Biochemist: What surface does the binder cover? The target is a DUF5085 domain-containing protein from Enterococcus, or possibly one domain of it, and the starting design is a 76-residue minibinder.

Target: MKIEKRPLYMKNLISFTKEIHPSDWEKGLTTLEVLELEDGLYQTGPLFFSIKDVPDNEEKAFTFYMPINWTTEFPPELTTVAFIDELSIDEAVLLRQADNEDNFLSARKLIDKYAEEEQLILDEETFVVCIEAYGEYILDIYVPIKDVI

Starting design: QIIDEVEKLMKKYGGKASIAFIILFLIQLLQDNDDDFLDEDEIEEIIDEFLERFPKNGNPKVREFFLRILKIYFPR

Computed backbone of the complex, before any changes:
Amino acid sequence: MKIEKRPLYMKNLISFTKEIHPSDWEKGLTTLEVLELEDGLYQTGPLFFSIKDVPDNEEKAFTFYMPINWTTEFPPELTTVAFIDELSIDEAVLLRQADNEDNFLSARKLIDKYAEEEQLILDEETFVVCIEAYGEYILDIYVPIKDVI
Amino acid sequence: QIIDEVEKLMKKYGGKASIAFIILFLIQLLQDNDDDFLDEDEIEEIIDEFLERFPKNGNPKVREFFLRILKIYFPR
């Protein structure tokens, strides 16, 4: 298990935001599969999501992202979905997990411990990039660095 | 009725709303009306009404996805 510092950069994203229990994270990814019903719209990179704590709530605020080949717009009445030109994180703490899709919360805790040792101030948002390999997911967990103590 | 609201949105945007956006909007409306519990019969009724209103979208892939997503958001 390796912890390192790396950037995260993604373009042309459809996002879907919902408060869900962390154990239900795959439901958000499944929701984005609806976009496969659209002719001419294609996924161009790995699916990923971000997580924020919600005060006094077991559910967390998830944003699910799909990189796509084309810019698009949504009716304003559809409030859970947006198009994002660019997501750019210049520096983040990265931890890769090869075997455990449910382990991203414990991975965040390891990243927090590393940040304490390295005197880094981390953002509250955790990003999880889902890479399919051999019928399983490899999870790259990124936490943006806000500052150095 | 929620399908009527989806139809109104589609007419407002001149029929340019895609099937994916229609499904996402229906899910949003169901959640906004506190329909937290849908049994399997209610889910099938919603899917059947949708496919009757929007028959161009009645291929088996759309129905299969619709059933899957409604069971995810309204489990019973």

Structural biologist: It covers a largely helical stretch of the target from Lys27 to Glu38 and a loop from Phe74 to Thr80. Val34, Leu35, Leu37 and Leu78 offer hydrophobic surface, flanked by the acidic Glu33, Glu38 and Glu77. The binder's helix 1 meets the loop, helix 4 lies along the helical stretch, and helix 2 touches both. All structures here are computed, as is every verdict on whether a mutation helps or hurts binding; nothing is measured.

Biochemist: Taking the best design so far as each variant's parent, what does Y73F do?

Structural biologist: Predicted binding is essentially unchanged. The binder's Tyr73, on helix 4, rests against the target's Lys18 and Thr31 and hydrogen-bonds to Thr31. Phenylalanine loses that bond but keeps the packing and also touches the target's Phe16. The hydroxyl seems dispensable, or the extra packing compensates. The parent stays.

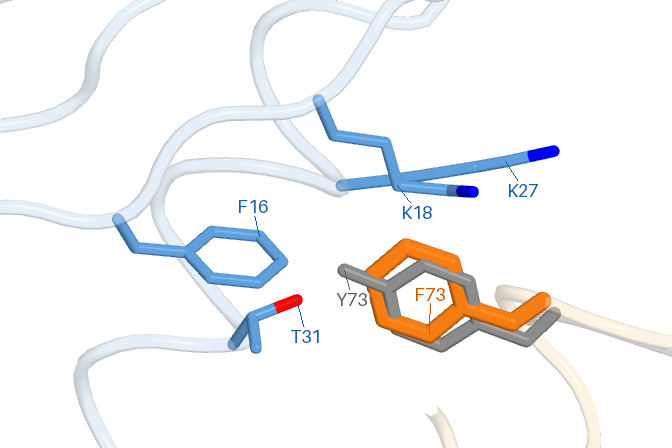
Y73F, with the old side chain gray, the new one orange, and the target's Phe16, Lys18, Lys27 and Thr31 blue. Throughout, dashed lines are the polar contacts of just the one model drawn; the description keeps to bonds found in a majority of the models.

Biochemist: What about F65M, on the same helix?

Structural biologist: It ranks higher and becomes the parent. Both side chains lie against the target's Glu33, Val34 and Leu37, so the contacts alone don't explain the gain. Flexible methionine may fit this surface more comfortably than a rigid ring.

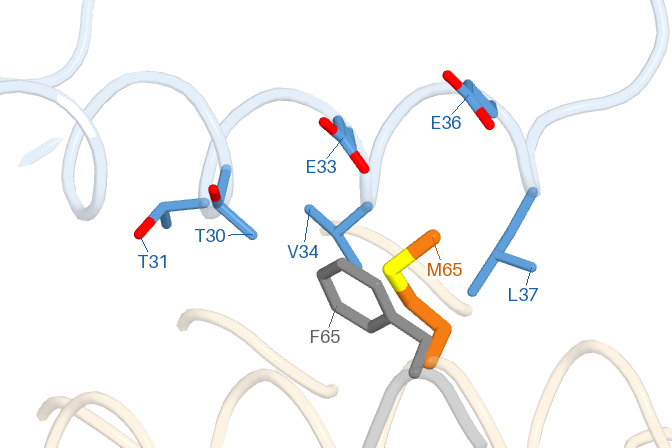
F65M beside the target's Glu33, Val34, Glu36 and Leu37.

Biochemist: And L24A, on helix 2?

Structural biologist: Predicted binding is sharply reduced, and the binder can no longer be placed reliably. Its Leu24 spans the target's Val34 and Leu78, linking the helical stretch to the loop. Alanine is probably too short to fill that hydrophobic space, and the mutation is dropped.

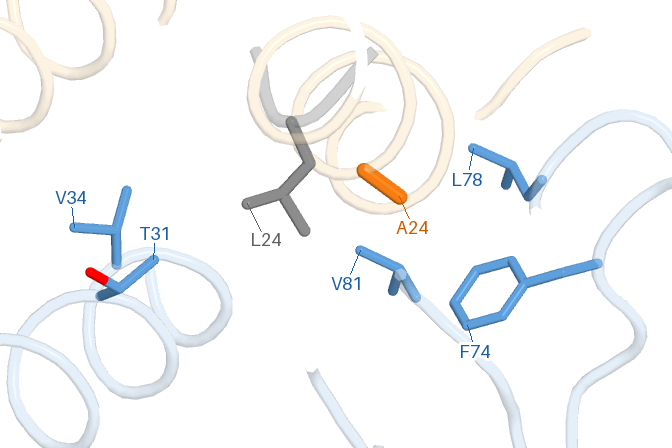
L24A among the target's Thr31, Val34, Phe74, Leu78 and Val81.

Biochemist: How does F25R/K61F/R68E fare?

Structural biologist: It ranks far lower, with no dependable model of the complex, and is discarded. In the parent, Phe25 lies against the target's Glu77 and Leu78, Lys61 against its Leu37, and Arg68 forms a salt bridge with its Glu33. Glutamate at 68 could turn attraction into repulsion, and arginine at 25 would put a charge beside a leucine, but the effects can't be separated.

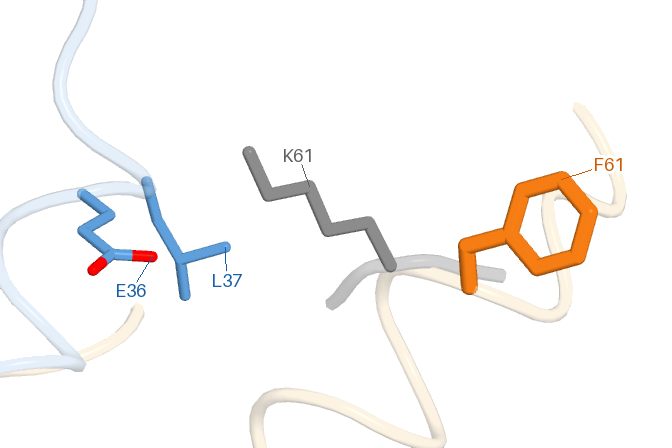
K61F near the target's Glu36 and Leu37, with the variant overlaid on the parent's pose.

Biochemist: What happens with I27L/Y73Q?

Structural biologist: It ranks about level with the parent, which stays. On helix 2, Ile27 has no consistent target contact, and leucine only grazes the target's Thr31. Gln73 trades aromatic packing for hydrogen bonds to the target's Lys18, Thr31 and Lys27 backbone. Elsewhere, the binder's Gln28 gains a bond to the target's Thr80, and Ile69 reaches the target's Val34. Position 73 apparently can do without a ring.

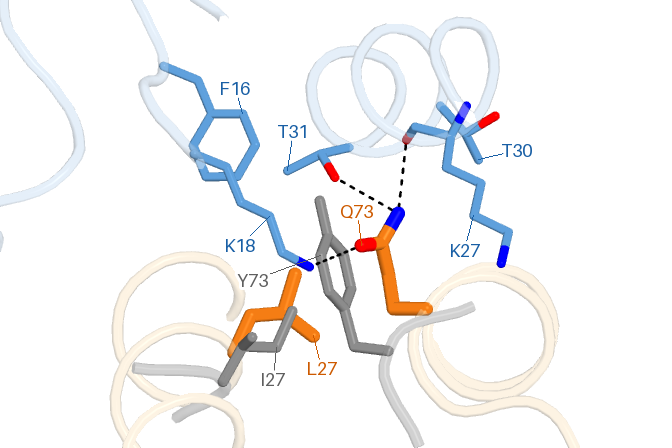
Y73Q and I27L with the target's Phe16, Lys18, Lys27, Thr30 and Thr31.

Biochemist: And F21T/I69Q/Y73Q?

Structural biologist: This variant is expected to be a stronger binder, and all three mutations carry forward. On helix 2, Phe21 leans on the target's Leu35 and Phe74, whereas the smaller threonine meets Pro75. On helix 4, Ile69 sits against the target's Thr30 and Thr31; glutamine bonds to the Thr30 backbone and packs against Val34. Gln73 bonds to the target's Thr31 and Lys27 backbone. The binder's Gln28 again gains the Thr80 bond, while its Ile19 loses a backbone bond to the target's Glu38. Amides plausibly suit the exposed polar groups here, though no single mutation can take the credit.

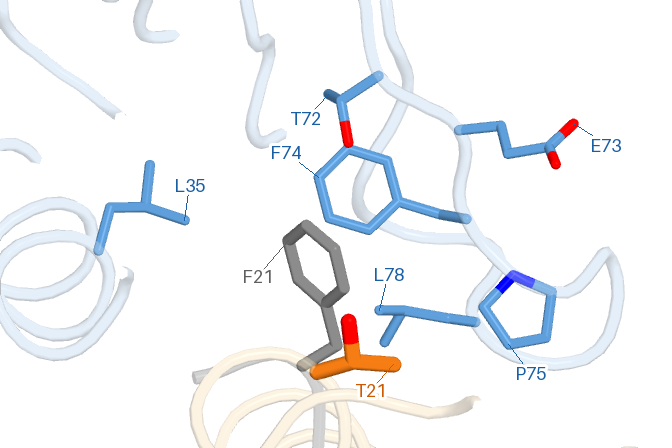
F21T near the target's Leu35, Phe74, Pro75 and Leu78.

Biochemist: What does K61R do by itself?

Structural biologist: It leaves predicted binding about the same, so the parent keeps lysine. Lys61 now just brushes the target's Leu37, while arginine packs against it and hydrogen-bonds to the Glu36 backbone. Added contacts don't guarantee a higher rank.

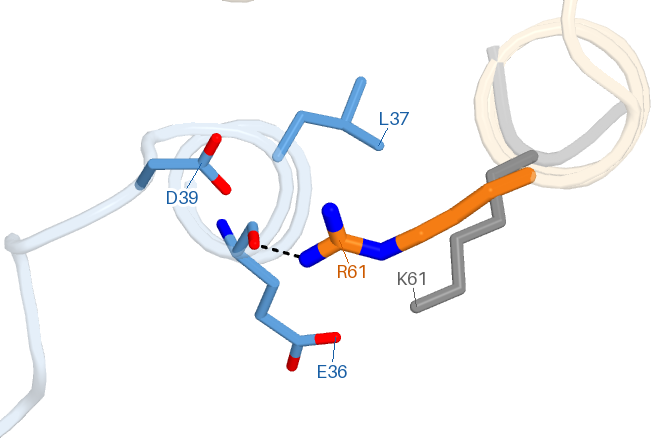
K61R beside the target's Glu36, Leu37 and Asp39.

Biochemist: How about L9E/Q31I?

Structural biologist: Predicted binding is reduced, and neither is kept. Leu9, on helix 1, rests on the target's Pro75 and Glu77; glutamate gives up that packing and brings a negative charge close to Glu77. Position 31 of the binder only skims the target's Lys18 with either residue. The binder's Ala20 also loses its backbone bond to the target's Glu38. Charge repulsion is a likely cause, though it isn't isolated.

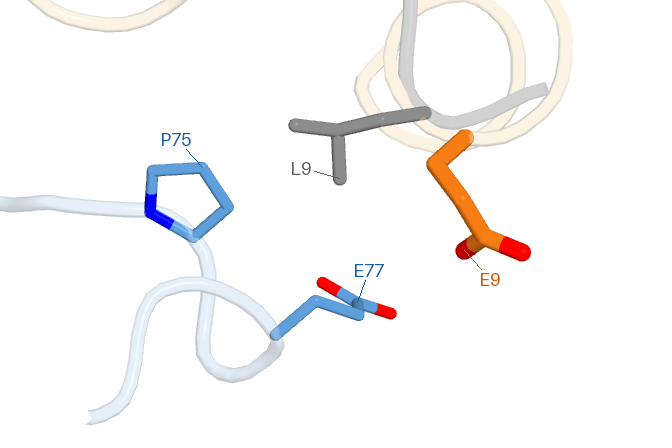
L9E next to the target's Pro75 and Glu77.

Biochemist: What comes of Q69V?

Structural biologist: It ranks lower, so glutamine stays. Valine still touches the target's Val34 but has no side-chain group to bond with the Thr30 backbone, and the link from the binder's Ala20 to the target's Glu38 goes too. Hydrophobic contact alone seems to do less here than glutamine's mix of packing and bonding.

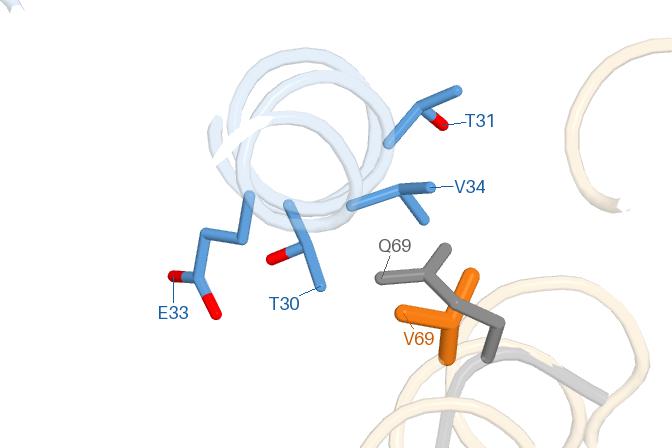
Q69V with the target's Thr30, Thr31, Glu33 and Val34.

Biochemist: And I19W/K61I/R68Y?

Structural biologist: We expect a weaker binder, and it is set aside. Ile19, on helix 2, packs against the target's Leu37, which the bulkier tryptophan hardly reaches. Isoleucine at 61 is as marginal as lysine. Tyr68 lies against the target's Thr30 and Glu33, replacing the Glu33 salt bridge with a hydrogen bond. The Ala20 backbone bond to the target's Glu38 is again absent. Any of these losses could contribute.

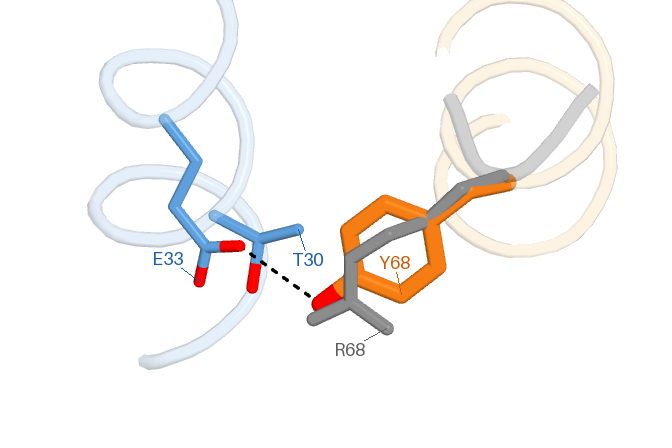
R68Y beside the target's Thr30 and Glu33.

Biochemist: How does L9Y/L24E do?

Structural biologist: It ranks far below the parent, yields no trustworthy pose, and is dropped. Tyrosine adds bulk where Leu9 meets the target's Pro75 and Glu77, and glutamate would bury a charge where Leu24 meets its Val34 and Leu78. Given L24A, I suspect position 24, although tyrosine may share the blame.

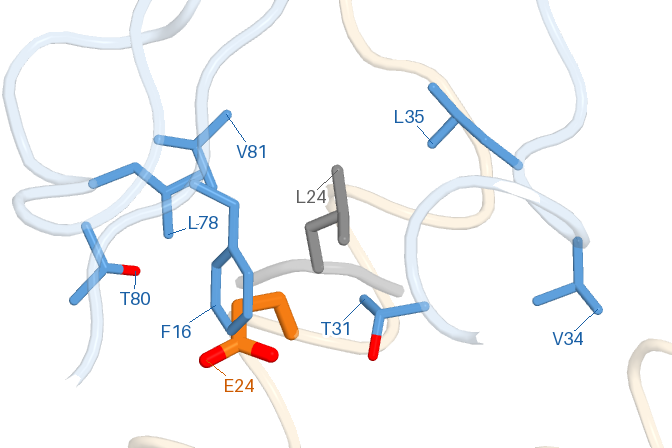
L24E among the target's Phe16, Thr31, Val34, Leu35, Leu78 and Val81.

Biochemist: What about I27L/K71R?

Structural biologist: Predicted binding is improved, and this is the new parent. Neither position 27 on helix 2 nor 71 on helix 4 keeps a regular contact with the target, before or after, so the contacts offer no explanation. An effect on the binder's own fold is possible.

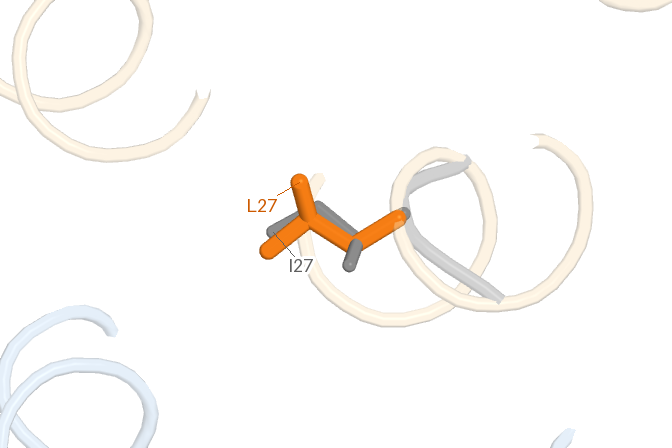
I27L, with no target residue close enough to draw.

Biochemist: And A17L/K61R?

Structural biologist: It ranks higher, and both mutations are kept. Ala17, in the loop before helix 2, makes no lasting target contact, but leucine reaches the nonpolar ring of the target's Pro75. Arg61 again turns lysine's glancing touch into packing on the target's Leu37, with a bond to the Glu36 backbone. K61R alone was neutral on an earlier parent, which points toward Leu17, though the two may work together.

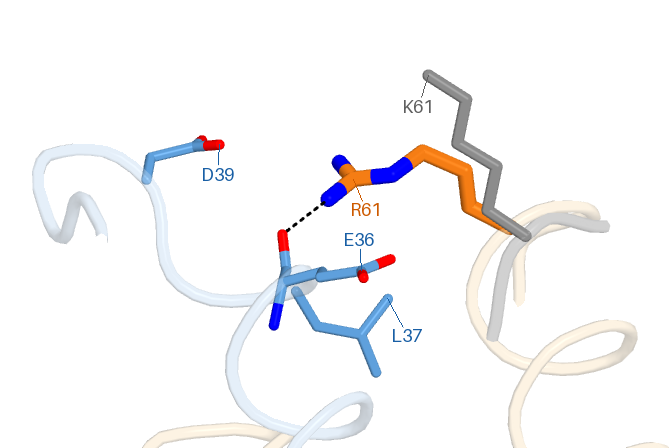
K61R with the target's Glu36, Leu37 and Asp39.

Biochemist: What does I2P do?

Structural biologist: Predicted binding holds about steady, and the parent stays. Neither residue engages the target. Proline often disrupts helices, but is probably tolerated this close to the start of helix 1.

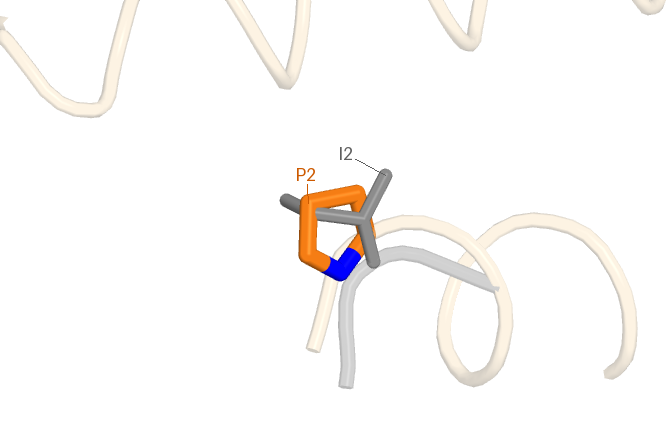
I2P, with no target residue near enough to show.

Biochemist: How does A20T/F25Y turn out?

Structural biologist: It is expected to be a much weaker binder and is discarded. Ala20, on helix 2, nestles against the target's Val34 and Leu35; threonine loses that packing and bonds to the Glu36 backbone. Tyr25 keeps phenylalanine's contact with the target's Glu77 but loses Leu78. The binder's Ser18, Ile19 and Ile23 let go of the target's Glu38, Leu37 and Val34, respectively. Its Leu24 gains the target's Leu35 and Val81, and Arg61 a salt bridge to Glu36, without making up the loss. A larger residue at 20 may displace the helix, but Tyr25 could also be responsible.

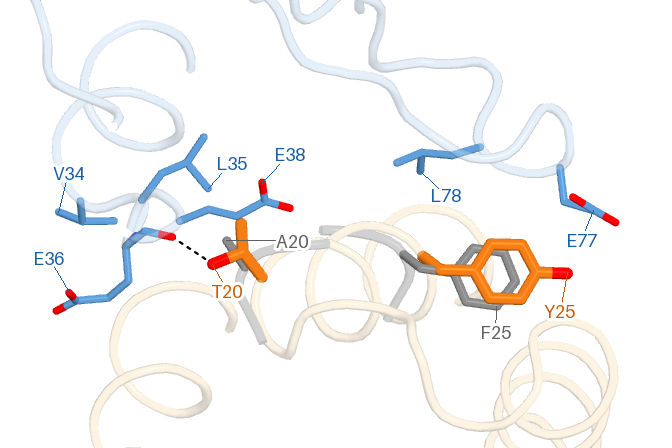
A20T and F25Y with the target's Val34, Leu35, Glu36, Glu38, Glu77 and Leu78.

Biochemist: And Q69N?

Structural biologist: Predicted binding is reduced, so glutamine remains. Asparagine keeps the packing and backbone bond with the target's Thr30 but, being shorter, misses Val34. The binder's Ile19 loses the target's Leu37, while Val62 gains it and Ile72 meets the target's Lys27. Together with Q69V, this suggests the position benefits from both an amide and enough length to reach Val34.

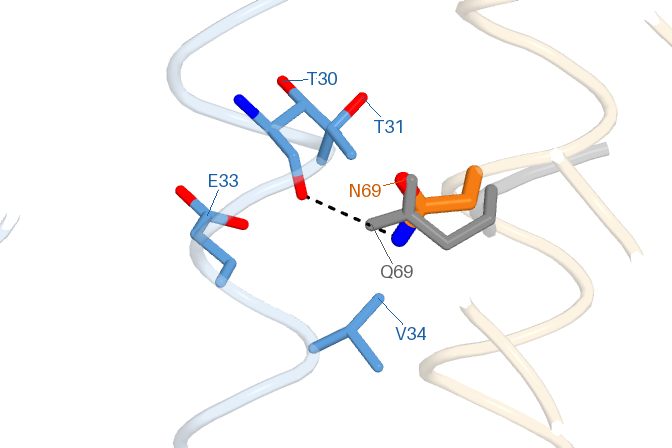
Q69N beside the target's Thr30, Thr31, Glu33 and Val34.

Biochemist: Which design is best overall?

Structural biologist: The one carrying A17L/F21T/I27L/K61R/F65M/I69Q/K71R/Y73Q. It ranks far above the start, and its interface is predicted with confidence.

Final design: QIIDEVEKLMKKYGGKLSIATIILFLLQLLQDNDDDFLDEDEIEEIIDEFLERFPKNGNPRVREMFLRQLRIQFPR

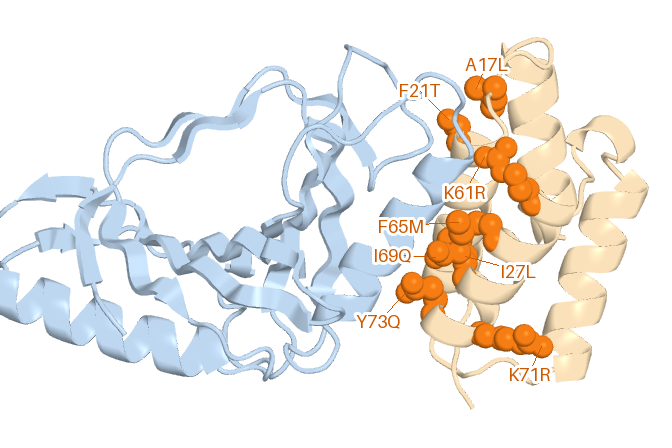
The final complex, with the target pale blue, the binder pale orange, and side chains that differ from the start as orange spheres.

Biochemist: So what does this target want from a binder?

Structural biologist: The predictions favor a hydrophobic center with well-placed polar groups around it. Leu24 should span the target's Val34 and Leu78, with Met65 against Val34 and Leu37, and Gln69 joining Val34 to the Thr30 backbone. Evidence from combined mutations also supports a small Ala20, hydrophobic Ile19 and Phe25, Leu17 and Thr21 at the target's Pro75, and Arg68 opposite its Glu33. The binder's Lys12, Tyr13 and Gln28 bond to the target's loop throughout the best model, but no variant tests them. Positions 61 and 73 appear more forgiving.

The predictions argue against shrinking Leu24 or giving it a charge, shortening Gln69, crowding position 20, and placing acidic side chains opposite the target's Glu33 or Glu77.